User: The target is the flagellar secretion chaperone FliS from Paenibacillaceae.

Target sequence: MIQSQPNKYLENSIQTASPAQLLVMLCDGGIRFCKLAIDDIRKNDLGAAHEHIFKAQDIVSEFVITLDQTAPIANDLLRIYDYMIYRLIHANTKKDIEALEEVMGFLKELKETWVQAAKLISAQRSGVPNG

Starting minibinder: EEEEEEGMSEEERELRREARELREEIESSPDPLEALRRVARDSDDDEDYRRFVLVVRELIRGDDGLAELELEAFRILRARRR

Structure prediction before any mutation:
């Protein structure tokens, strides 16, 4: 009986996306909202800029929420996330496009870093190299 | 098992329900990763975006690999800052 049809738990146990892929999707969202906010500021739509900057803040807050604070390195990642939130608040207060571009740069670097980290972990698990 | 938390608004409870339904649609898709990517790309308004974020949070929650990923990511970031 168990082998006669696909097991629903087997399908649910196949992850939809890895943690790295999920964090990359959040980074892409944050970058997108920063770009939208820059465009909003340039066309003097400050209400829209406010909304888009808040969405970028929500994404960075999500990195904080998902951070495993028991990990030895958690405080260092938290410093990066806190700095990004500080810069987004500054960008919203001053309508500072350069602050938004700086946060986009951090998000792009984080995106690349999640991908690289996942590849290194996968390589360690699949091929335990001795040399 | 969902436990009710004091102070949760009706709007938050509804959003969580909608996010769970969206997650189930994604997971039952023939290609769940592509379904999730499409949701991310199509999430333009506040309601769609918030559901997407909650789906991401629930998918990450309880994944034992998160701590290892965060450790390795920090190692990479530290090496770049030299």
């Amino acid at each position: 009986m168990i082998q006669s049809q696909p097991n629903k738990y087997l399908e649910n146990s196949i992850q939809t996306a890895s943690p790295a892929q999920l964090l990359v999707m959040l980074c892409d969202g944050g970058i997108r909202f920063c770009k939208l906010a820059i465009d909003d500021i340039r066309k003097n739509d400050l209400g829209a800029a406010h909304e888009h900057i808040f969405k970028a803040q929500d994404i960075v807050s999500e990195f904080v929420i998902t951070l495993d604070q028991t990990a030895p390195i958690a405080n260092d990642l938290l410093r990066i996330y806190d700095y990004m939130i500080y810069r987004l608040i500054h960008a919203n207060t001053k309508k500072d496009i350069e602050a938004l571009e700086e946060v986009m740069g951090f998000l792009k670097e984080l995106k690349e870093t999640w991908v690289q980290a996942a590849k290194l972990i996968s390589a360690q698990r699949s091929g335990v190299p001795n040399g | 098992e969902e436990e009710e938390e004091e102070g949760m608004s009706e709007e938050e409870r509804e959003l969580r329900r909608e996010a769970r339904e969206l997650r189930e649609e994604i997971e039952s898709s023939p290609d769940p990763l592509e379904a999730l990517r499409r949701v991310a790309r199509d999430s333009d308004d506040d309601e769609d975006y918030r559901r997407f974020v909650l789906v991401v949070r629930e998918l990450i929650r309880g994944d034992d690999g998160l701590a290892e990923l965060e450790l390795e990511a920090f190692r990479i970031l530290r090496a770049r800052r030299r």

Reply: All structures and binding effects here are computed estimates that only experiments could confirm.

User: The binder's E68, in helix 4, lies against target I121 and forms a salt bridge with R125. What does E68→D do?

Reply: It is computed to be neutral, so the starting design remains the reference. The shorter aspartate loses I121 but keeps the salt bridge, which suggests that reach matters little here.

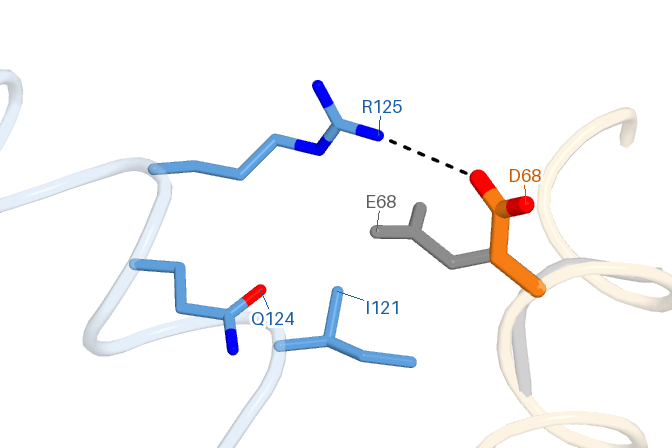
E68→D near target I121, Q124 and R125, with the old side chain gray, the new one orange and target residues blue. Each close-up shows one of several predicted models, with close polar atoms joined by dashes; only those that persist from model to model count as bonds in the text.

User: What about L36→Y? This helix 2 leucine rests on the target's M25.

Reply: The change is computed to be strongly unfavorable and is dropped. No reliable binding pose emerges, so its contacts are unknown. A large, hydroxyl-tipped ring may not fit where leucine does.

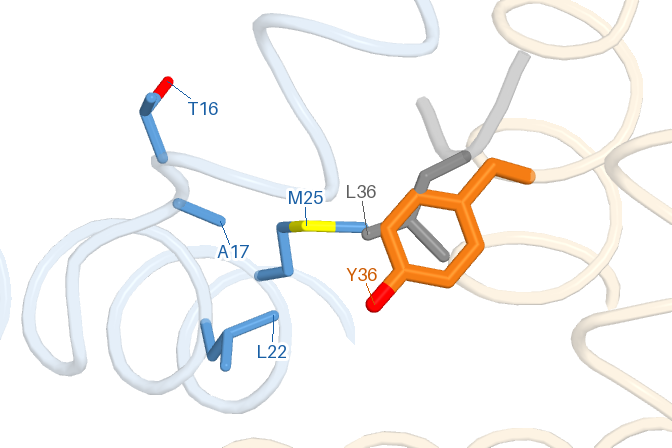
L36→Y beside target T16, A17, L22 and M25.

User: In helix 3, Y49 touches target F33 and I59. How does Y49→W fare?

Reply: This is computed to be favorable, and the design becomes the reference. Tryptophan keeps both neighbors and adds target K55, probably because its broader ring covers more nonpolar surface. The binder's D46 also no longer sits near the like-charged target E51, which may help.

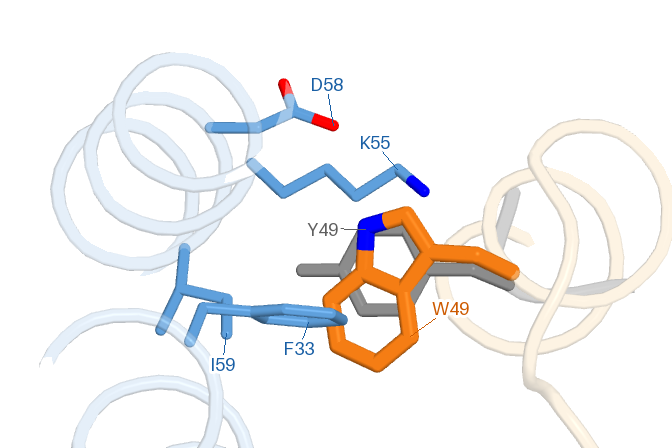
Y49→W with target F33, K55, D58 and I59.

User: And I76→L, where helix 4 meets target T113, Q116, A117 and L120?

Reply: The computed effect is neutral, and the reference stands. Leucine touches the same residues, so this spot seems indifferent to where the side chain branches.

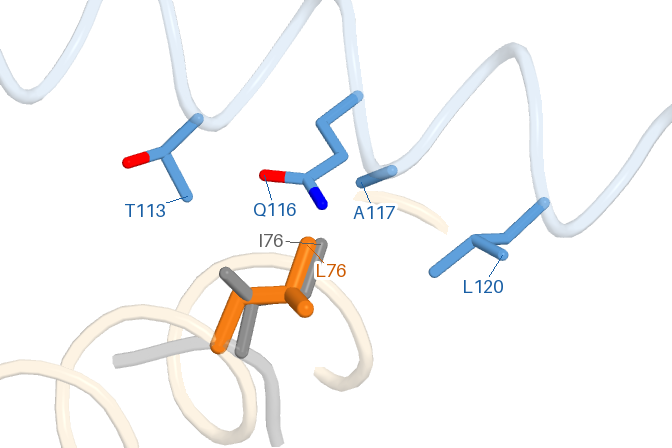
I76→L facing target T113, Q116, A117 and L120.

User: R37 in helix 2 leans on target M25. What happens with R37→F?

Reply: It is computed to be highly unfavorable, so arginine stays. Phenylalanine still touches M25, and the contacts do not explain the size of the penalty.

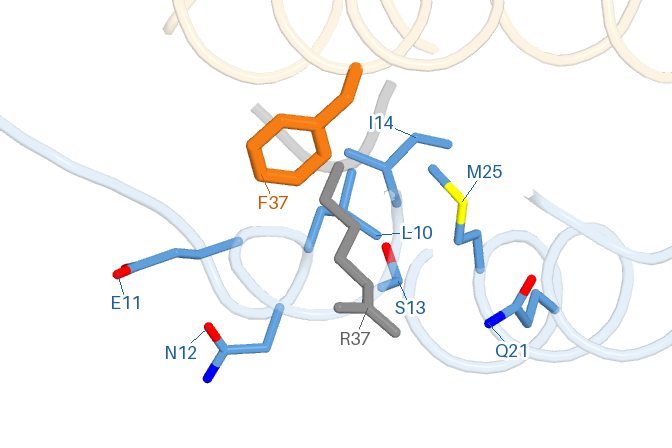
R37→F near target L10 through I14, Q21 and M25.

User: V53 in helix 3 contacts target E62. What does V53→L bring?

Reply: The swap is computed to be favorable, giving a new reference with W49 and L53. Leucine reaches target D58 as well as E62, and the binder's W49 now hydrogen bonds to D58. The longer side chain likely seats this helix better, even though binder D44 loses its salt bridge to target R32.

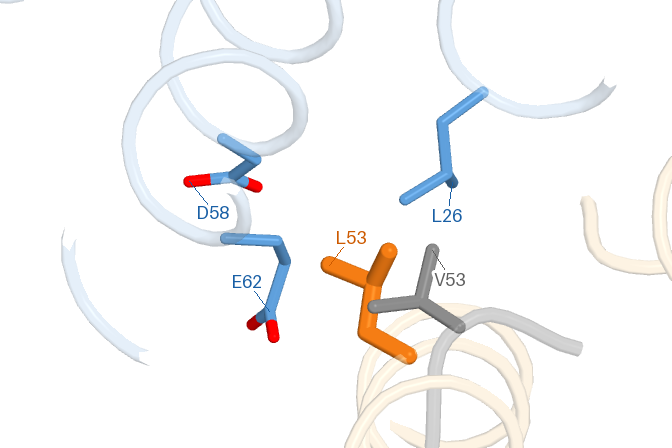
V53→L with target L26, D58 and E62.

User: E70 in helix 4 touches target L67 and W114 and hydrogen bonds to the backbone of target D68. How about E70→L?

Reply: On this reference it is computed to be strongly unfavorable, and it is discarded. The model finds no dependable pose. Leucine cannot make that hydrogen bond, but without a trustworthy structure the cause is uncertain.

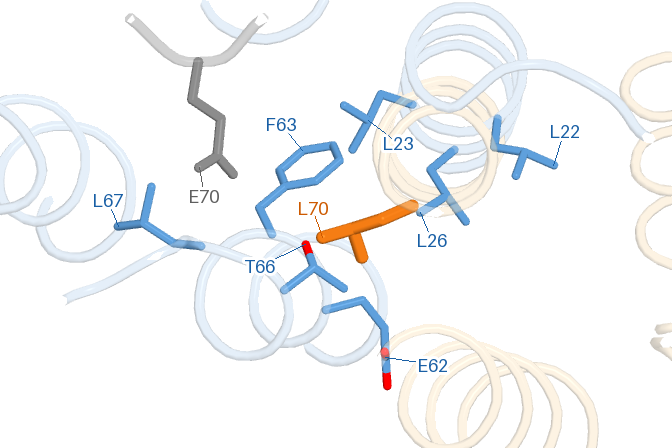
E70→L laid onto the earlier design's pose, near target L22, L23, T66 and L67.

User: Also in helix 4, E72 lies along target A117, L120 and I121. What does E72→A do?

Reply: It is computed to make no real difference, and the reference keeps E72. Alanine gives up L120 but still meets A117 and I121, suggesting that glutamate's length and charge add little.

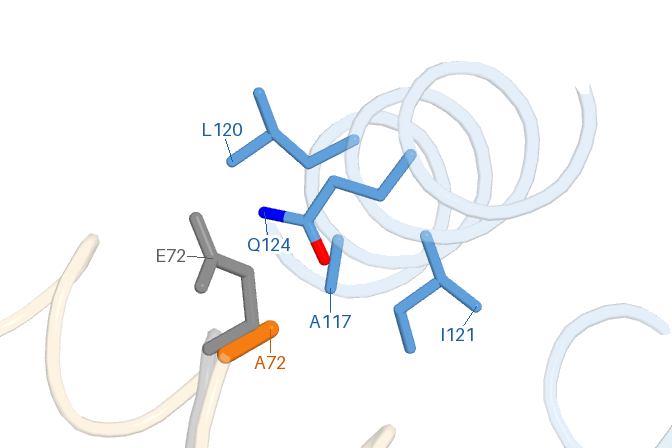
E72→A beside target A117, L120, I121 and Q124.

User: Consider L66→F + L69→A + E72→D in helix 4. L66 touches target T66, L69 sits among target P19, A20, W114, A117, A118 and I121, and E72 is as before.

Reply: Together they are computed to be very unfavorable, and none is kept. F66 spreads onto target P19, L22 and L23, while A69 and D72 only graze the target. Emptying the largely hydrophobic pocket that L69 filled is a plausible cause, but the changes cannot be separated.

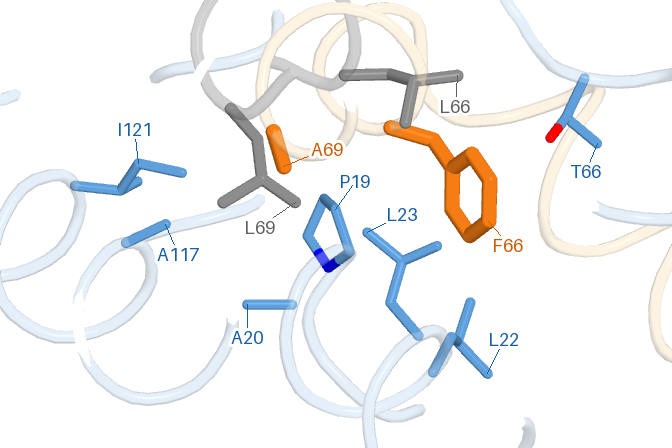
L69→A and L66→F among target P19, A20, L22, L23, T66, A117 and I121.

User: In this reference, L33 of helix 2 contacts target Q21. What about L33→V?

Reply: Valine is computed to be unfavorable, so leucine remains. It touches target A17 instead of Q21, and some helix 3 contacts disappear, including binder V56 with target M25. A shorter, beta-branched residue may support this edge less well.

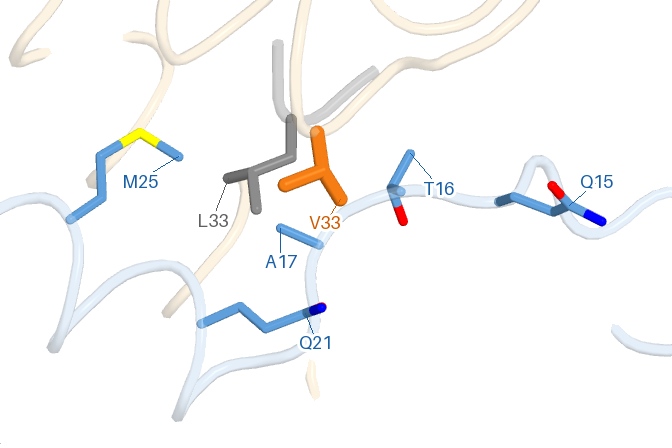
L33→V near target Q15, T16, A17, Q21 and M25.

User: The binder's L77, in helix 4, meets target E109 and T113. How does L77→M compare?

Reply: The two are computed to be about equal, and the reference is unchanged. Methionine keeps T113 and trades E109 for the target's own L77. Either nonpolar chain appears adequate.

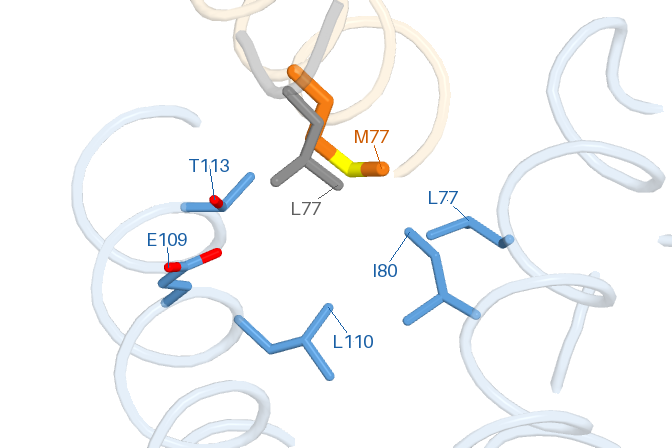
Binder L77→M with target L77, I80, E109, L110 and T113.

User: D64, in the loop before helix 4, has no lasting contact with the target. What does D64→S do?

Reply: It is computed to be neutral and is not carried forward. Serine makes no persistent contact either, which probably explains the indifference.

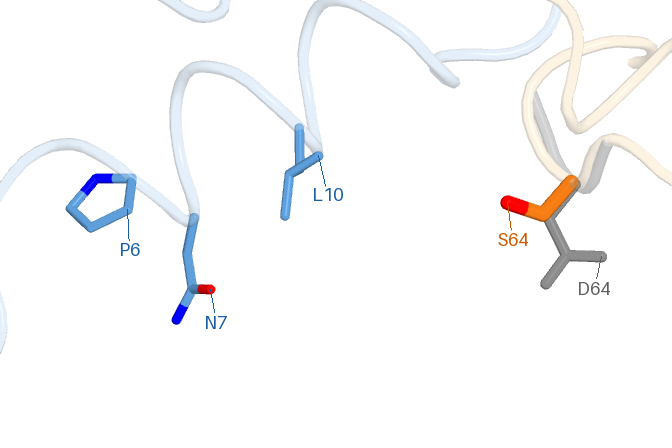
D64→S with target P6, N7 and L10.

User: W49 now touches target F33, K55, D58 and I59, with a hydrogen bond to D58. What happens with W49→Y?

Reply: Going back is computed to be unfavorable, so W49 stays. Tyrosine holds F33, K55 and I59 but loses D58, hydrogen bond included. Tryptophan is preferred with either valine or leucine at binder position 53, which points to its larger ring, with the indole NH a likely bonus here.

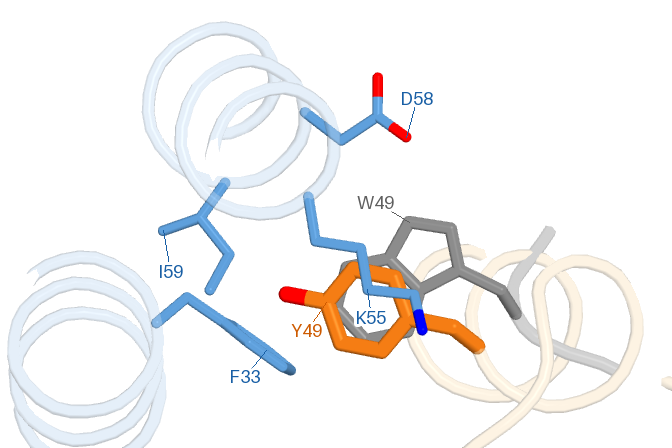
W49→Y with target F33, K55, D58 and I59.

User: What about A40→M + L59→M + E72→A? A40 in helix 2 has no stable target contact, L59 in helix 3 touches target L22, and E72 lies along target A117, L120 and I121.

Reply: The combination is computed to be favorable and becomes the reference. M40 reaches target G29, M59 keeps L22, and A72 keeps A117 and I121. The binder's F52 also gains target L26. Glycine has no side chain, so it may leave room that a long methionine fills. Since E72→A was neutral alone, the methionines are the likelier source, though neither is tested by itself.

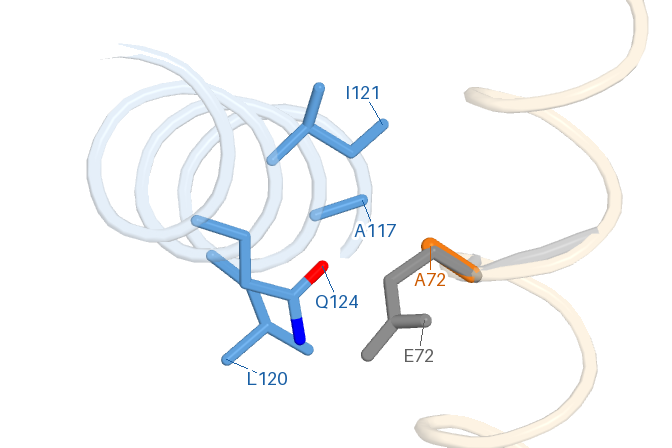
E72→A beside target A117, L120, I121 and Q124.

User: L53 contacts target D58 and E62. How does L53→V fare in this setting?

Reply: It is computed to be unfavorable, and L53 is retained. Valine keeps only E62, while binder I60 loses target L23 and binder R61 loses target T66. This again suggests that leucine's reach helps position helix 3.

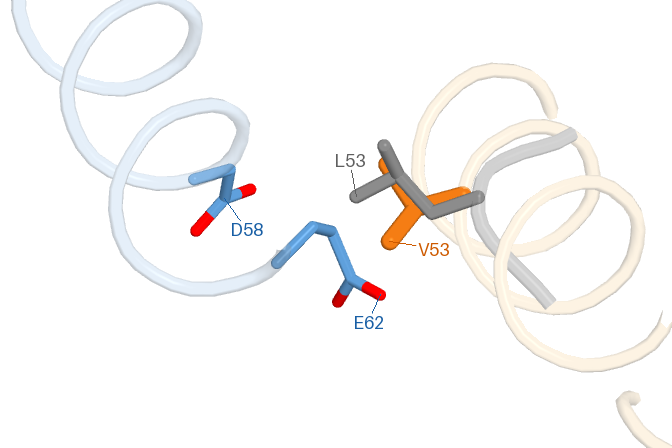
L53→V with target D58 and E62.

User: E10 in helix 1 makes no steady contact with the target. What does E10→P do?

Reply: Its computed effect is neutral, leaving the reference as it is. Proline is also away from the target. It often disrupts helices, but may be tolerated this near the start of one.

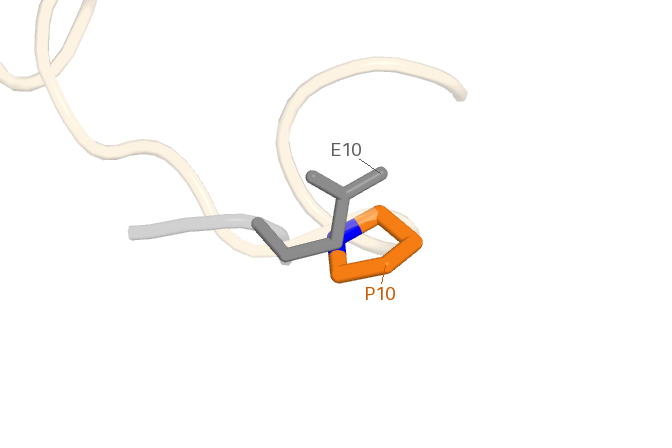
E10→P, with no target residue close enough to draw.

User: L33 now lies against target A17, Q21 and M25. What about L33→H?

Reply: Histidine is computed to be unfavorable and is not adopted. It only brushes Q21 and M25, and binder V56 again loses M25. With valine also falling short, the position seems to need both leucine's length and its nonpolar surface.

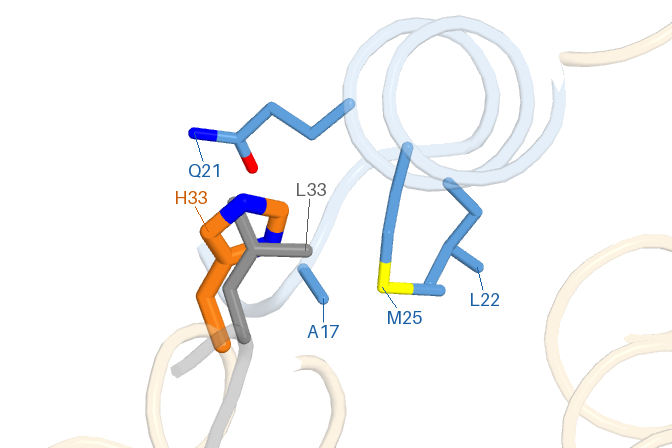
L33→H near target A17, Q21, L22 and M25.

User: Take D44→N + V56→F + I60→L. The loop residue D44 grazes target K55. In helix 3, V56 touches target M25 and L26, and I60 touches target L22, L23 and T66.

Reply: This set is computed to be unfavorable, so the reference holds. N44 makes a backbone hydrogen bond with K55, F56 adds L22, and L60 adds target P19. However, binder F52, R57 and R61 lose their packing against target M25, E62 and T66, respectively. The extra bulk may displace helix 3, though no single change can be blamed.

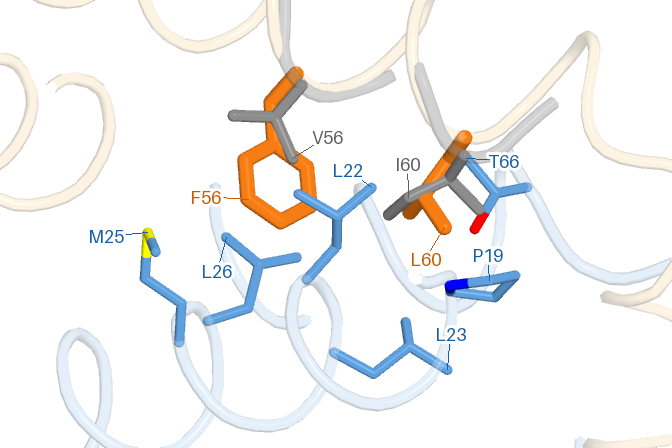
I60→L and V56→F among target P19, L22, L23, M25, L26 and T66.

User: E70 still touches target L67 and W114 and bonds to the backbone of target D68. What does E70→L do on the current reference?

Reply: Here it is computed to be neutral, and E70 stays. Leucine loses the hydrogen bond but keeps L67 and W114 and adds target A71 and I73, which may compensate. The bond is therefore not always needed. The earlier attempt lacked M40, M59 and A72, so the effect seems to depend on the rest of the design, for reasons the contacts leave unclear.

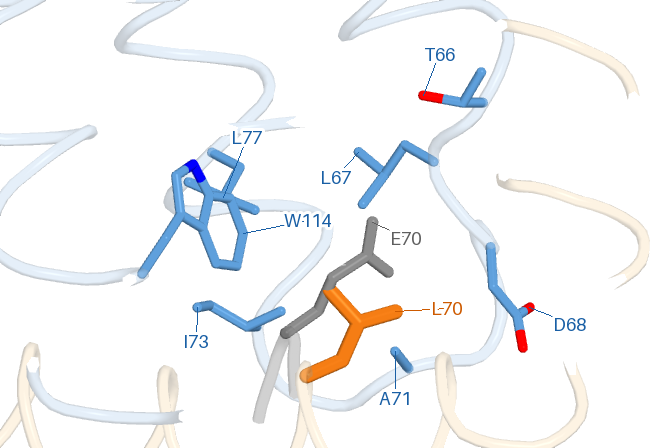
E70→L with target T66, L67, D68, A71, I73, L77 and W114.

User: Which design comes out best overall?

Reply: The current reference, carrying A40→M + Y49→W + V53→L + L59→M + E72→A. It is computed to be far more favorable than the start, with a confidently predicted interface.

Final sequence: EEEEEEGMSEEERELRREARELREEIESSPDPLEALRRVMRDSDDDEDWRRFLLVVREMIRGDDGLAELELAAFRILRARRR

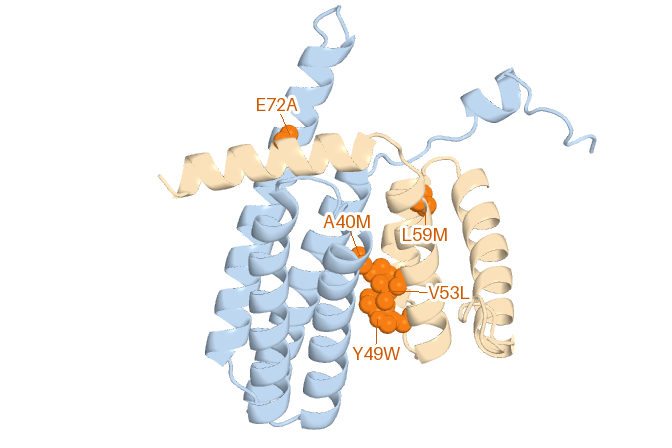
The whole final complex, with the target pale blue, the binder pale orange and side chains that differ from the start as orange spheres.

User: What does this target want from a binder?

Reply: The predictions favor well-fitted nonpolar side chains from binder helices 2, 3 and 4. The clearest preferences are in helix 3: tryptophan at 49, against target F33, K55, D58 and I59, and leucine at 53, reaching target D58 and E62. Binder F52, V56, M59 and I60 cover the hydrophobic stretch formed by target L22, L23, M25 and L26. In helix 2, they favor keeping L33, L36 and R37 around target M25. M40 over target G29 and M59 are supported only as part of a combined change.

In helix 4, L69 fills the pocket by target P19, W114 and I121 and is probably worth preserving. E70 is the safer residue at its position, since leucine is tolerated in only one setting. Similar side chains serve equally at 68, 76 and 77, alanine suffices at 72, and the noncontacting positions 10 and 64 accept the changes tried.

The predictions argue against tyrosine at 36, phenylalanine at 37, valine or histidine at 33, and smaller residues at 49 or 53. Shrinking 69 and enlarging 56 are also suspect, though each is seen only alongside other changes. Added contacts alone do not ensure better predicted binding, particularly when neighboring residues lose theirs.